Substitutions in a minibinder for a JAB domain protein

A tyrosine on one of the target's helices marks this site, touched by both the binder's N-terminal loop and its first helix. The target is a JAB domain-containing protein from Bacillota, possibly one domain of it, and the binder has 69 residues and two helices. All structures and binding effects here are computed, and none has been checked by experiment.

Target sequence: MTISENIQRVKIKDSVIDLFKKYIQYKQNGLESGGIIIGKENLQNNDYTIGYATEPYKNDKRKGNRFKRLDTKHIETCNSIYLRSGKIYRYVGEWHTHPEAIPQYSDIDLKNWGKIAKGSDEISLYFHIIVGYEAYRIWKYEKSGIIELLETIYWGDRHERNY

Starting binder: MEEEEEGDGYRRYPDVAAAMLMVAFAVRFLFIDEEDEDDKEEFRRFLEKAEKLLEEFLRIEEEEERRRR

Predicted structure:
Amino acid sequence: MTISENIQRVKIKDSVIDLFKKYIQYKQNGLESGGIIIGKENLQNNDYTIGYATEPYKNDKRKGNRFKRLDTKHIETCNSIYLRSGKIYRYVGEWHTHPEAIPQYSDIDLKNWGKIAKGSDEISLYFHIIVGYEAYRIWKYEKSGIIELLETIYWGDRHERNY
Amino acid sequence: MEEEEEGDGYRRYPDVAAAMLMVAFAVRFLFIDEEDEDDKEEFRRFLEKAEKLLEEFLRIEEEEERRRR
Repeated sequence: MTISENIQRVKIKDSVIDLFKKYIQYKQNGLESGGIIIGKENLQNNDYTIGYATEPYKNDKRKGNRFKRLDTKHIETCNSIYLRSGKIYRYVGEWHTHPEAIPQYSDIDLKNWGKIAKGSDEISLYFHIIVGYEAYRIWKYEKSGIIELLETIYWGDRHERNY
Repeated sequence: MEEEEEGDGYRRYPDVAAAMLMVAFAVRFLFIDEEDEDDKEEFRRFLEKAEKLLEEFLRIEEEEERRRR
């Protein structure tokens, strides 16, 4: 059986990976963390680079096992990077943590991803990252509703050595 | 660091209002329980802050365009 050869490629800069590692949710009694991811699209091959992400801020709220991103600093950071980059970097999705080894999106995640995608006529493609304690996963969400798992990356494969 | 990459070969998003409204819109749908009145009020205050930030960025952009003359 032939697997698709046109998988969307996404590079995540090391500074963003380091941010994710800071917030890994190892136990169920931890709180979810998250933010938005900020990226750019290469016009020649349509690869994306996620160069920045926001993190939990003071005014973000928690509610049960959900992380709420109500702090305006998420928007301020995104807008600042957008302008400083010459309008190249922009909002491309979100990231958050789950207390599971290899994470999967929830029904609530899926519903919210759909609502967000309906809010723009111009943007047809979004990325969503869920961080677990053994790996993180990246999904592509198309405005049409199609969801594709792009990668499962184990933390060991990010060049950490066990000596 | 890729500070030396100017933007050649990367997509630009010149509509400042659209770009900035998209992130505010996304934040709205990630976090609001529409049945929770406290969440609704917090979101309203959040929108007011976002609108002020958008107005400030648009004002800065207008000033930069005037300086090009």

That tyrosine is target Tyr82. Substitutions always refer to the binder, and each variant is built on and compared with the template, the best design so far.

1. Y10Q and D15M change the N-terminal loop, where Tyr10 rests against target Lys40, Glu41, Asn42 and Ile88, and Asp15 grazes target Tyr82. Predicted binding is reduced. The variant has no reliable modeled pose, so its contacts are unknown. Losing the broad ring may matter, but neither substitution is isolated.

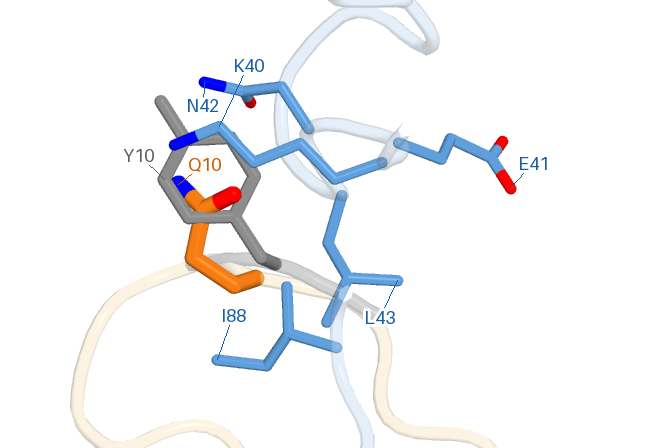
Y10Q near target Lys40, Glu41, Asn42 and Ile88, with the old side chain gray, the new one orange and target residues blue. These views use one predicted model apiece and draw its polar contacts as dashes; a bond that most other predictions lack is treated as absent in the text.

2. A24I, D38E and F57Y span both helices. Ala24 hardly reaches target Ile75, Asp38 has no lasting partner, and Phe57 lies on target Leu83. The calculation favors the set, and it becomes the template. Ile24 packs against target Ile75, Glu38 forms a salt bridge with target Lys61, and Tyr57 adds target Asn79. Each side chain reaches farther, so any could contribute.

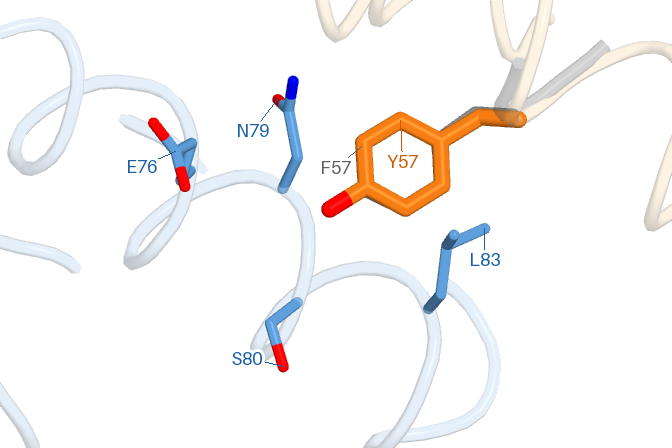
F57Y beside target Asn79 and Leu83.

3. V23I, A26I and F31L all sit in the first helix. Val23 touches target Ile75, Cys78 and Tyr91, Ala26 meets Tyr91, and Phe31 covers target Lys68, Arg69 and Leu70. Together they are expected to hurt. Ile26 gains target Ile116, but Ile23 loses Tyr91, Leu31 loses Arg69, and binder Met20 and Ile24 shed contacts. Extra bulk may keep the helix from seating closely.

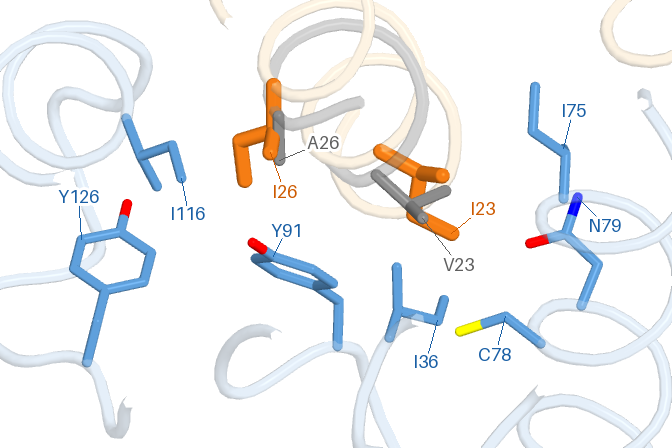
V23I and A26I among target Ile75, Cys78, Tyr91 and Ile116.

4. A19V and F31E alter opposite ends of the first helix, where Ala19 faces target Tyr82 and Phe31 lies along target Lys68, Arg69 and Leu70. Predicted binding is improved, and both are carried forward. Val19 offers Tyr82 more nonpolar surface. Glu31 still touches Lys68 and engages Arg69 through both a salt bridge and a backbone hydrogen bond. An acid plausibly suits this basic patch, though the two substitutions share the result.

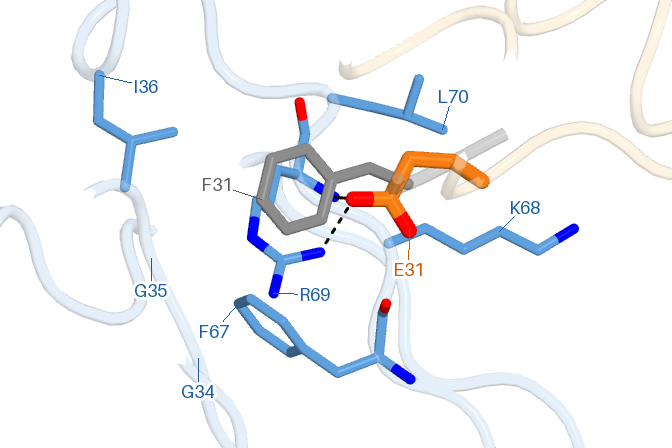
F31E next to target Lys68, Arg69 and Leu70.

5. A50I and L53Y enlarge the second helix's side chains. Ala50 just brushes target Thr72 and Ile75, while Leu53 contacts target Thr72 and Glu76. The pair is disfavored by the calculation. Ile50 now packs on Thr72 and Ile75, but Tyr53 keeps only Glu76, and binder Val23 and Phe29 lose contacts. The added volume may shift the binder.

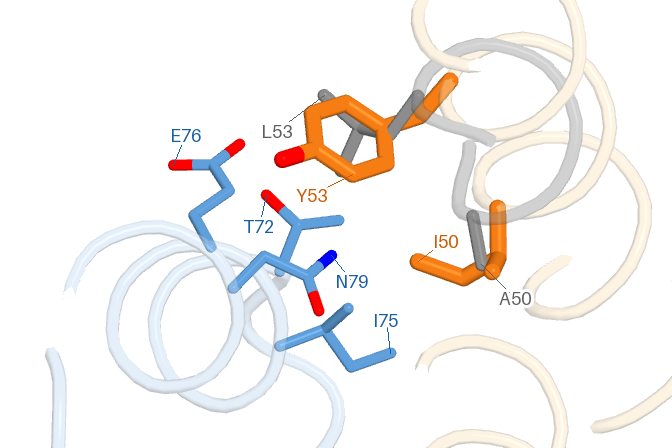
L53Y and A50I facing target Thr72, Ile75 and Glu76.

6. Y10F removes a hydroxyl from the ring lying on target Lys40, Glu41, Asn42 and Ile88, and E38D shortens an acid now paired with target Lys63. Predicted binding is reduced. Phe10 keeps all four neighbors, whereas Asp38 has no steady partner. The lost salt bridge is the visible explanation, but the hydroxyl may also count.

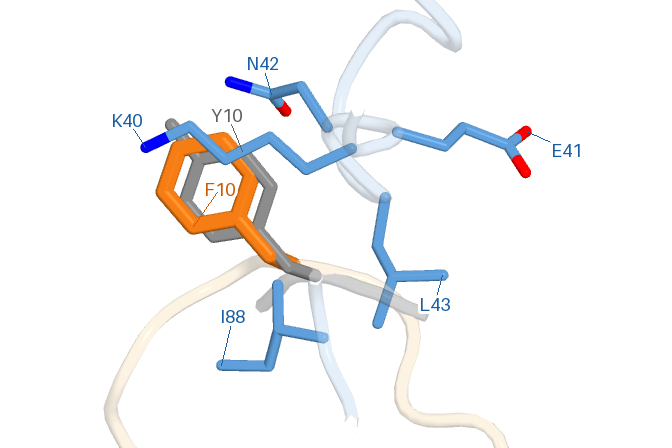
Y10F against target Lys40, Glu41, Asn42 and Ile88.

7. V27I adds one carbon to a first-helix residue that only skims target Arg69 and Leu70. It is expected to help and enters the template. Ile27 itself still makes only glancing contact. Elsewhere, binder Ile24 settles on target Ile75 and Ala26 on target Ile116, while Met22 leaves target Tyr91. The benefit may come from a small repositioning of the helix.

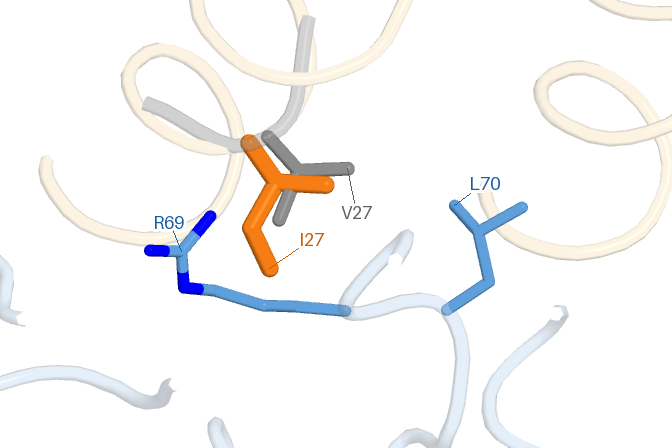
V27I near target Arg69 and Leu70.

8. L30G removes a side chain that presses on target Glu94 and Ile116 near the end of the first helix. Predicted binding is improved, and the glycine is kept. The Gly30 backbone hydrogen-bonds to target Asn112, a role previously held by binder Phe29. Binder Ile27 now packs on target Arg69, and Met22 on target Arg90 and Tyr91. Glycine normally costs helix stability, but here it may let the helix sit closer.

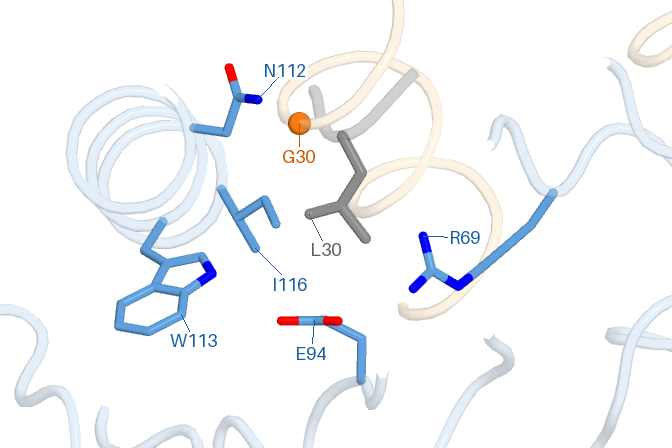
L30G by target Glu94, Asn112 and Ile116.

9. G30M, E31R and Y57W replace the residues that contact target Asn112, Arg69 and Asn79, respectively. The calculation disfavors the combination. Met30 touches target Ile36, Arg69, Tyr91, Glu94 and Ile116, and Trp57 adds target Leu83. Arg31 turns toward target Glu32, Asn65 and Ile108. The lost bonds to Asn112 and Arg69 may outweigh this extra packing.

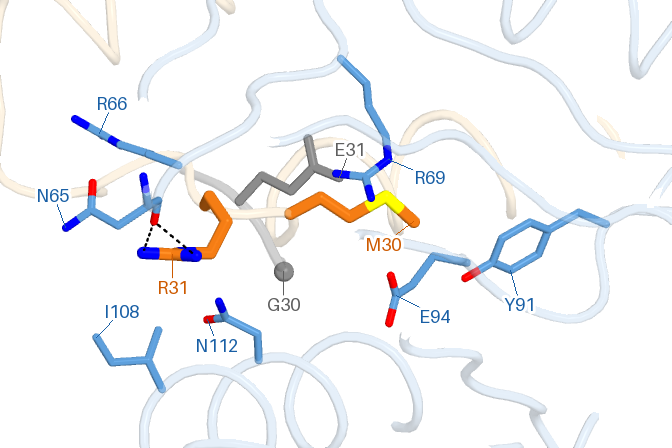
E31R and G30M amid target Asn65, Arg69, Glu94 and Asn112.

10. V16A, V23W and E61A come together. Val16 touches target Tyr82, Val23 nestles among target Ile36, Ile75 and Tyr91, and Glu61 pairs with target Lys87. Predicted binding is reduced. Ala16 keeps Tyr82, but Ala61 trades the salt bridge for contact with target Leu83. Trp23 leaves both isoleucines, spreads over target Cys78, Asn79, Tyr82, Arg90 and Tyr91, and hydrogen-bonds to Asn79. Either the displaced packing or the lost charge pair could be responsible.

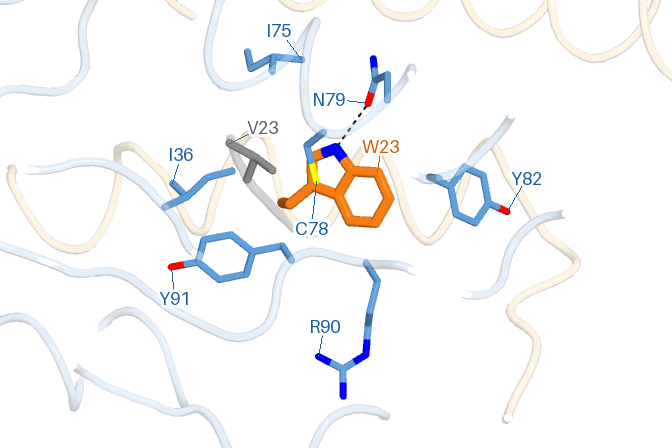
V23W among target Ile36, Ile75, Asn79, Tyr82 and Tyr91.

11. V19A, made alone, restores the starting residue opposite target Tyr82. This is expected to hurt. Ala19 still meets the ring, but binder Met20 moves off target Ile75, and the salt bridges of binder Asp36 and Glu42 disappear. Valine therefore seems useful in its own right, probably by filling the space against Tyr82.

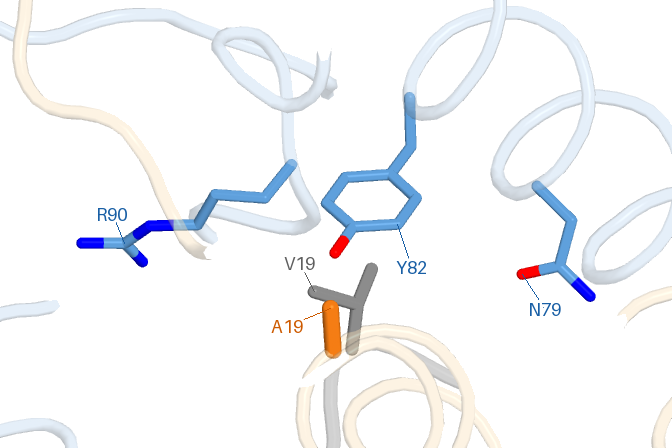
V19A opposite target Tyr82.

12. E5T, F29M and E42D affect three regions. Glu5 has no regular partner, Phe29 lies on target Lys115 and Gly119, and Glu42 touches target Lys61 and Leu70 while pairing with Lys68. Predicted binding is essentially unchanged, so the template stands. Thr5 stays free, Met29 packs on Lys115 and bonds to it through the backbone, and Asp42 pairs with both Lys61 and Lys68. Keeping the charge at 42 may be what matters there.

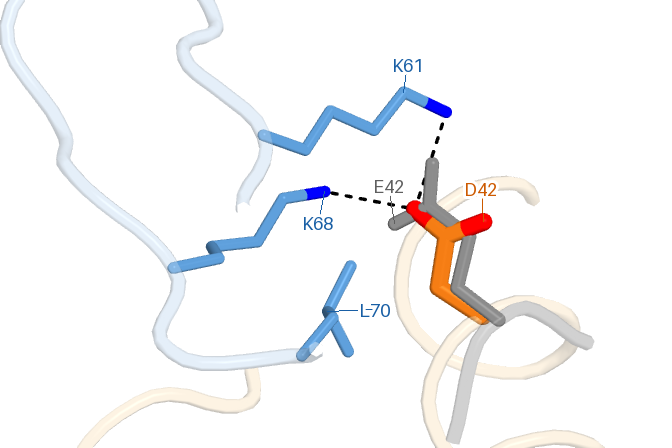
E42D near target Lys61, Lys68 and Leu70.

13. D15E lengthens an acid at the edge of target Tyr82, and F29A removes the ring over target Lys115 and Gly119. The calculation finds little difference, and neither is adopted. Glu15 remains marginal and Ala29 retains Lys115. The ring at 29 appears dispensable.

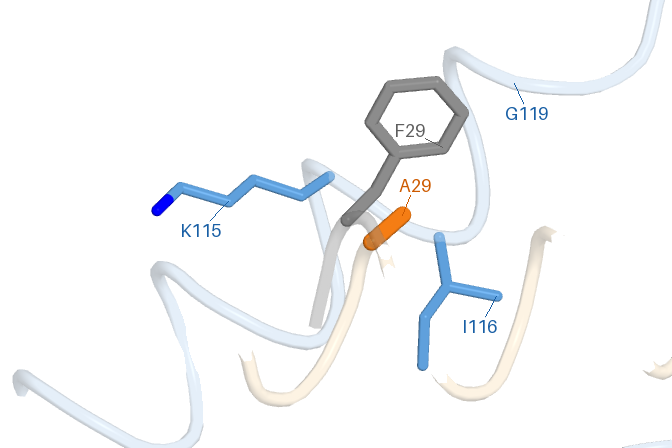
F29A beside target Lys115 and Gly119.

14. V23W now stands alone, replacing the valine held by target Ile36, Ile75 and Tyr91. Predicted binding is sharply reduced. Trp23 again swings toward target Cys78, Asn79, Tyr82 and Arg90, while binder Met20 loses Ile75 and Met22 loses Arg90 and Tyr91. The indole is probably too large for this pocket, despite its hydrogen bond to Asn79.

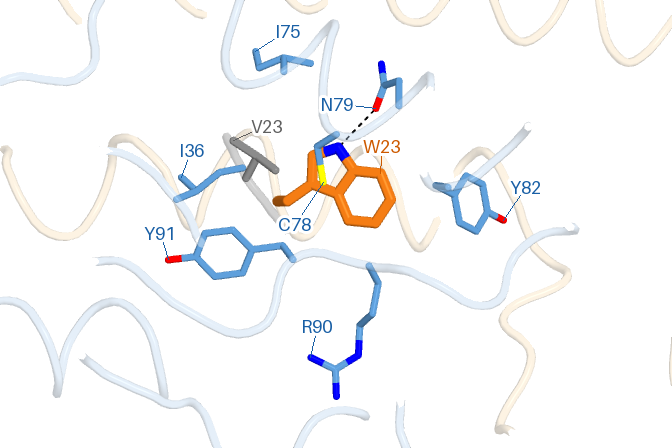
V23W with target Ile36, Ile75, Cys78, Asn79 and Tyr91.

15. L21G changes a mid-helix residue with no consistent target contact. It is strongly disfavored by the calculation. Gly21 makes no contact either, yet binder Met20, Val23 and Phe29 lose target Ile75, Ile36 and Lys115, respectively. The effect is presumably indirect, with glycine loosening the first helix or the binder's own packing.

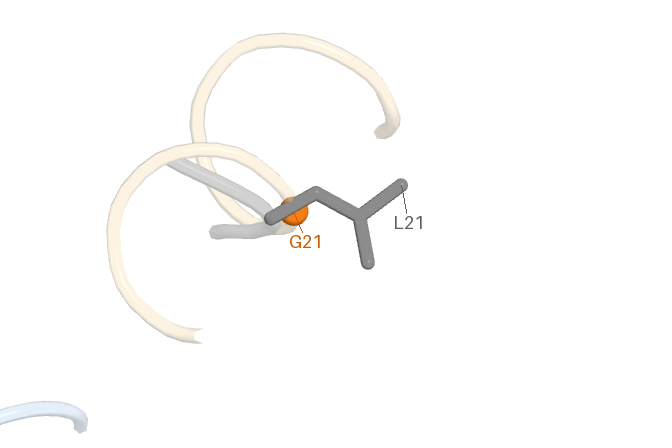
L21G, with no target residue close enough to be drawn.

16. R11M, E31Q and K49Y each remove a charge. Arg11 forms a salt bridge with target Glu41, Glu31 forms one with target Arg69, and Lys49 rests on target Thr72. The set is expected to hurt substantially. Met11 keeps its backbone bond to Glu41, Gln31 bonds to the backbone of target Phe67 and Arg69, and Tyr49 bonds to target Glu76. Both salt bridges are gone, a likely cost that cannot be divided between them.

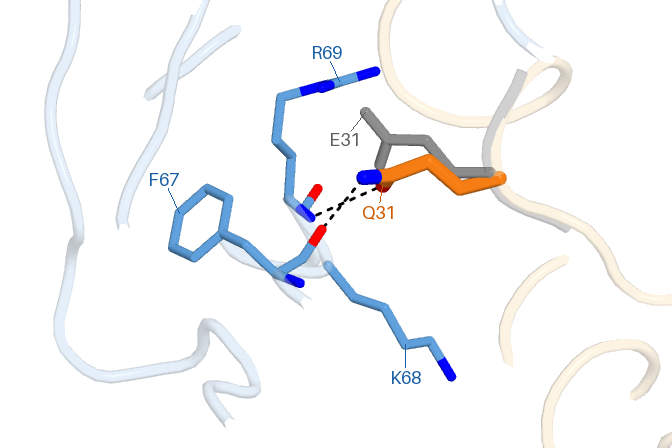
E31Q alongside target Phe67, Lys68 and Arg69.

17. M22S shrinks a first-helix residue spanning target Arg90, Tyr91 and Ile123. Predicted binding is about the same, and methionine stays. Ser22 retains only Tyr91, binder Tyr13 loses its hydrogen bond to Arg90, and binder Asp15 approaches the like charge of target Glu122. The contacts do not explain why this is tolerated.

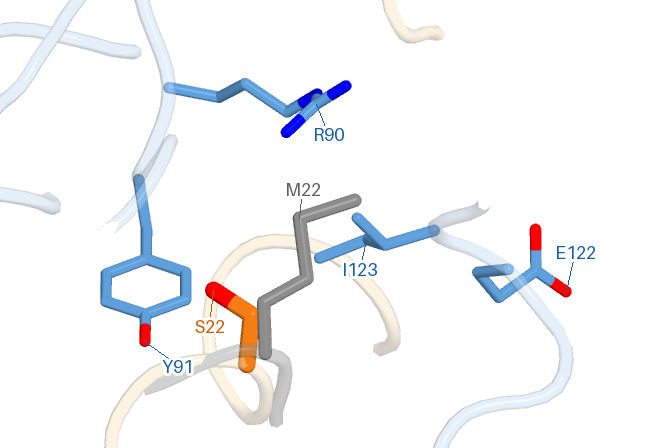
M22S near target Arg90, Tyr91 and Ile123.

18. V23W and E42D combine changes at the target's Ile36, Ile75 and Tyr91 pocket and its Lys61, Lys68 and Leu70 patch. The calculation heavily disfavors them. Asp42 pairs with both lysines, while Trp23 again abandons the isoleucines. Tryptophan is the probable cause, since it does similar damage alone.

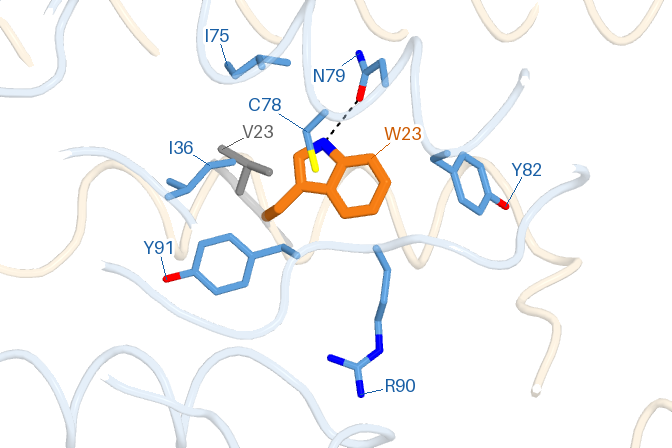
V23W surrounded by target Ile75, Cys78, Asn79, Tyr82 and Tyr91.

19. Y10T replaces the loop ring that covers target Lys40, Glu41, Asn42 and Ile88. Predicted binding is reduced. Thr10 reaches only Ile88, and new hydrogen bonds from binder Asp8 and Tyr13 apparently do not compensate. A small side chain seems unable to cover this surface.

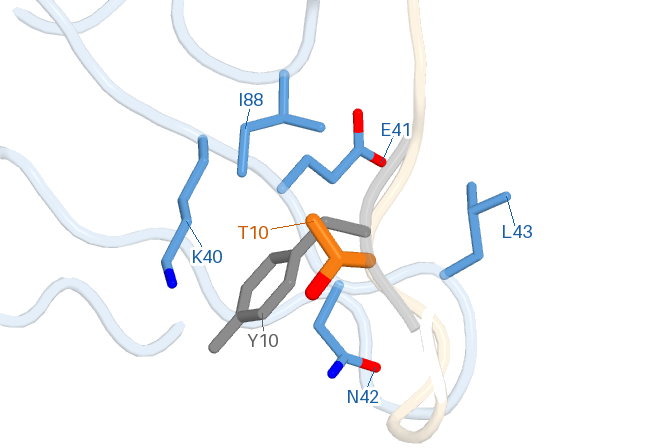
Y10T by target Lys40, Glu41, Asn42 and Ile88.

The best design is variant 8, carrying A19V, A24I, V27I, L30G, F31E, D38E and F57Y. Its predicted binding is greatly improved over the start, and its interface is modeled with confidence.

Final binder: MEEEEEGDGYRRYPDVAAVMLMVIFAIRFGEIDEEDEEDKEEFRRFLEKAEKLLEEYLRIEEEEERRRR

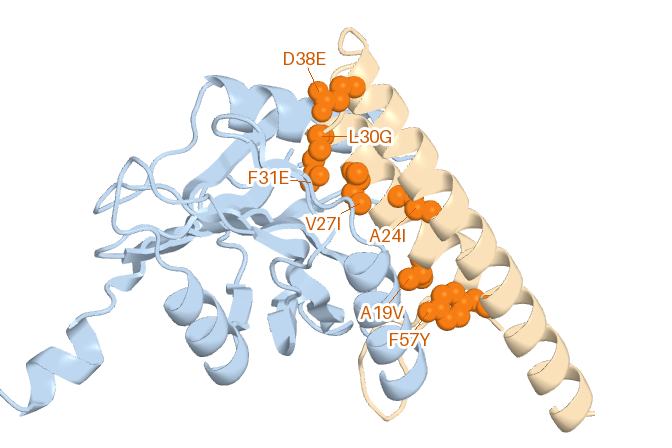
The final complex, with the target pale blue, the binder pale orange and side chains that differ from the start as orange spheres.

The predictions favor a binder whose loop bonds to the target's backbone through Gly9, Arg11 and Tyr13, with tyrosine at 10 covering target Lys40 to Asn42 and Ile88. On the first helix they favor compact nonpolar residues: Val19 on target Tyr82, Val23 among target Ile36, Ile75 and Tyr91, and Ile27 by target Arg69. Glycine suits position 30, near target Asn112. Ile24 and Phe46 also rest on target Ile75, though neither is tested alone.

Around this core, the calculations lean toward complementary charges: binder Arg11 to target Glu41, Glu31 to Arg69, Glu61 to Lys87, and the acids at 36, 38, 39 and 42 to target Lys63, Arg66 and Lys68. That evidence comes from contacts and grouped substitutions. Positions 22 and 29 appear tolerant. The clearest things to avoid are tryptophan at 23, glycine at 21, and shrinking the side chain at 10 or 19.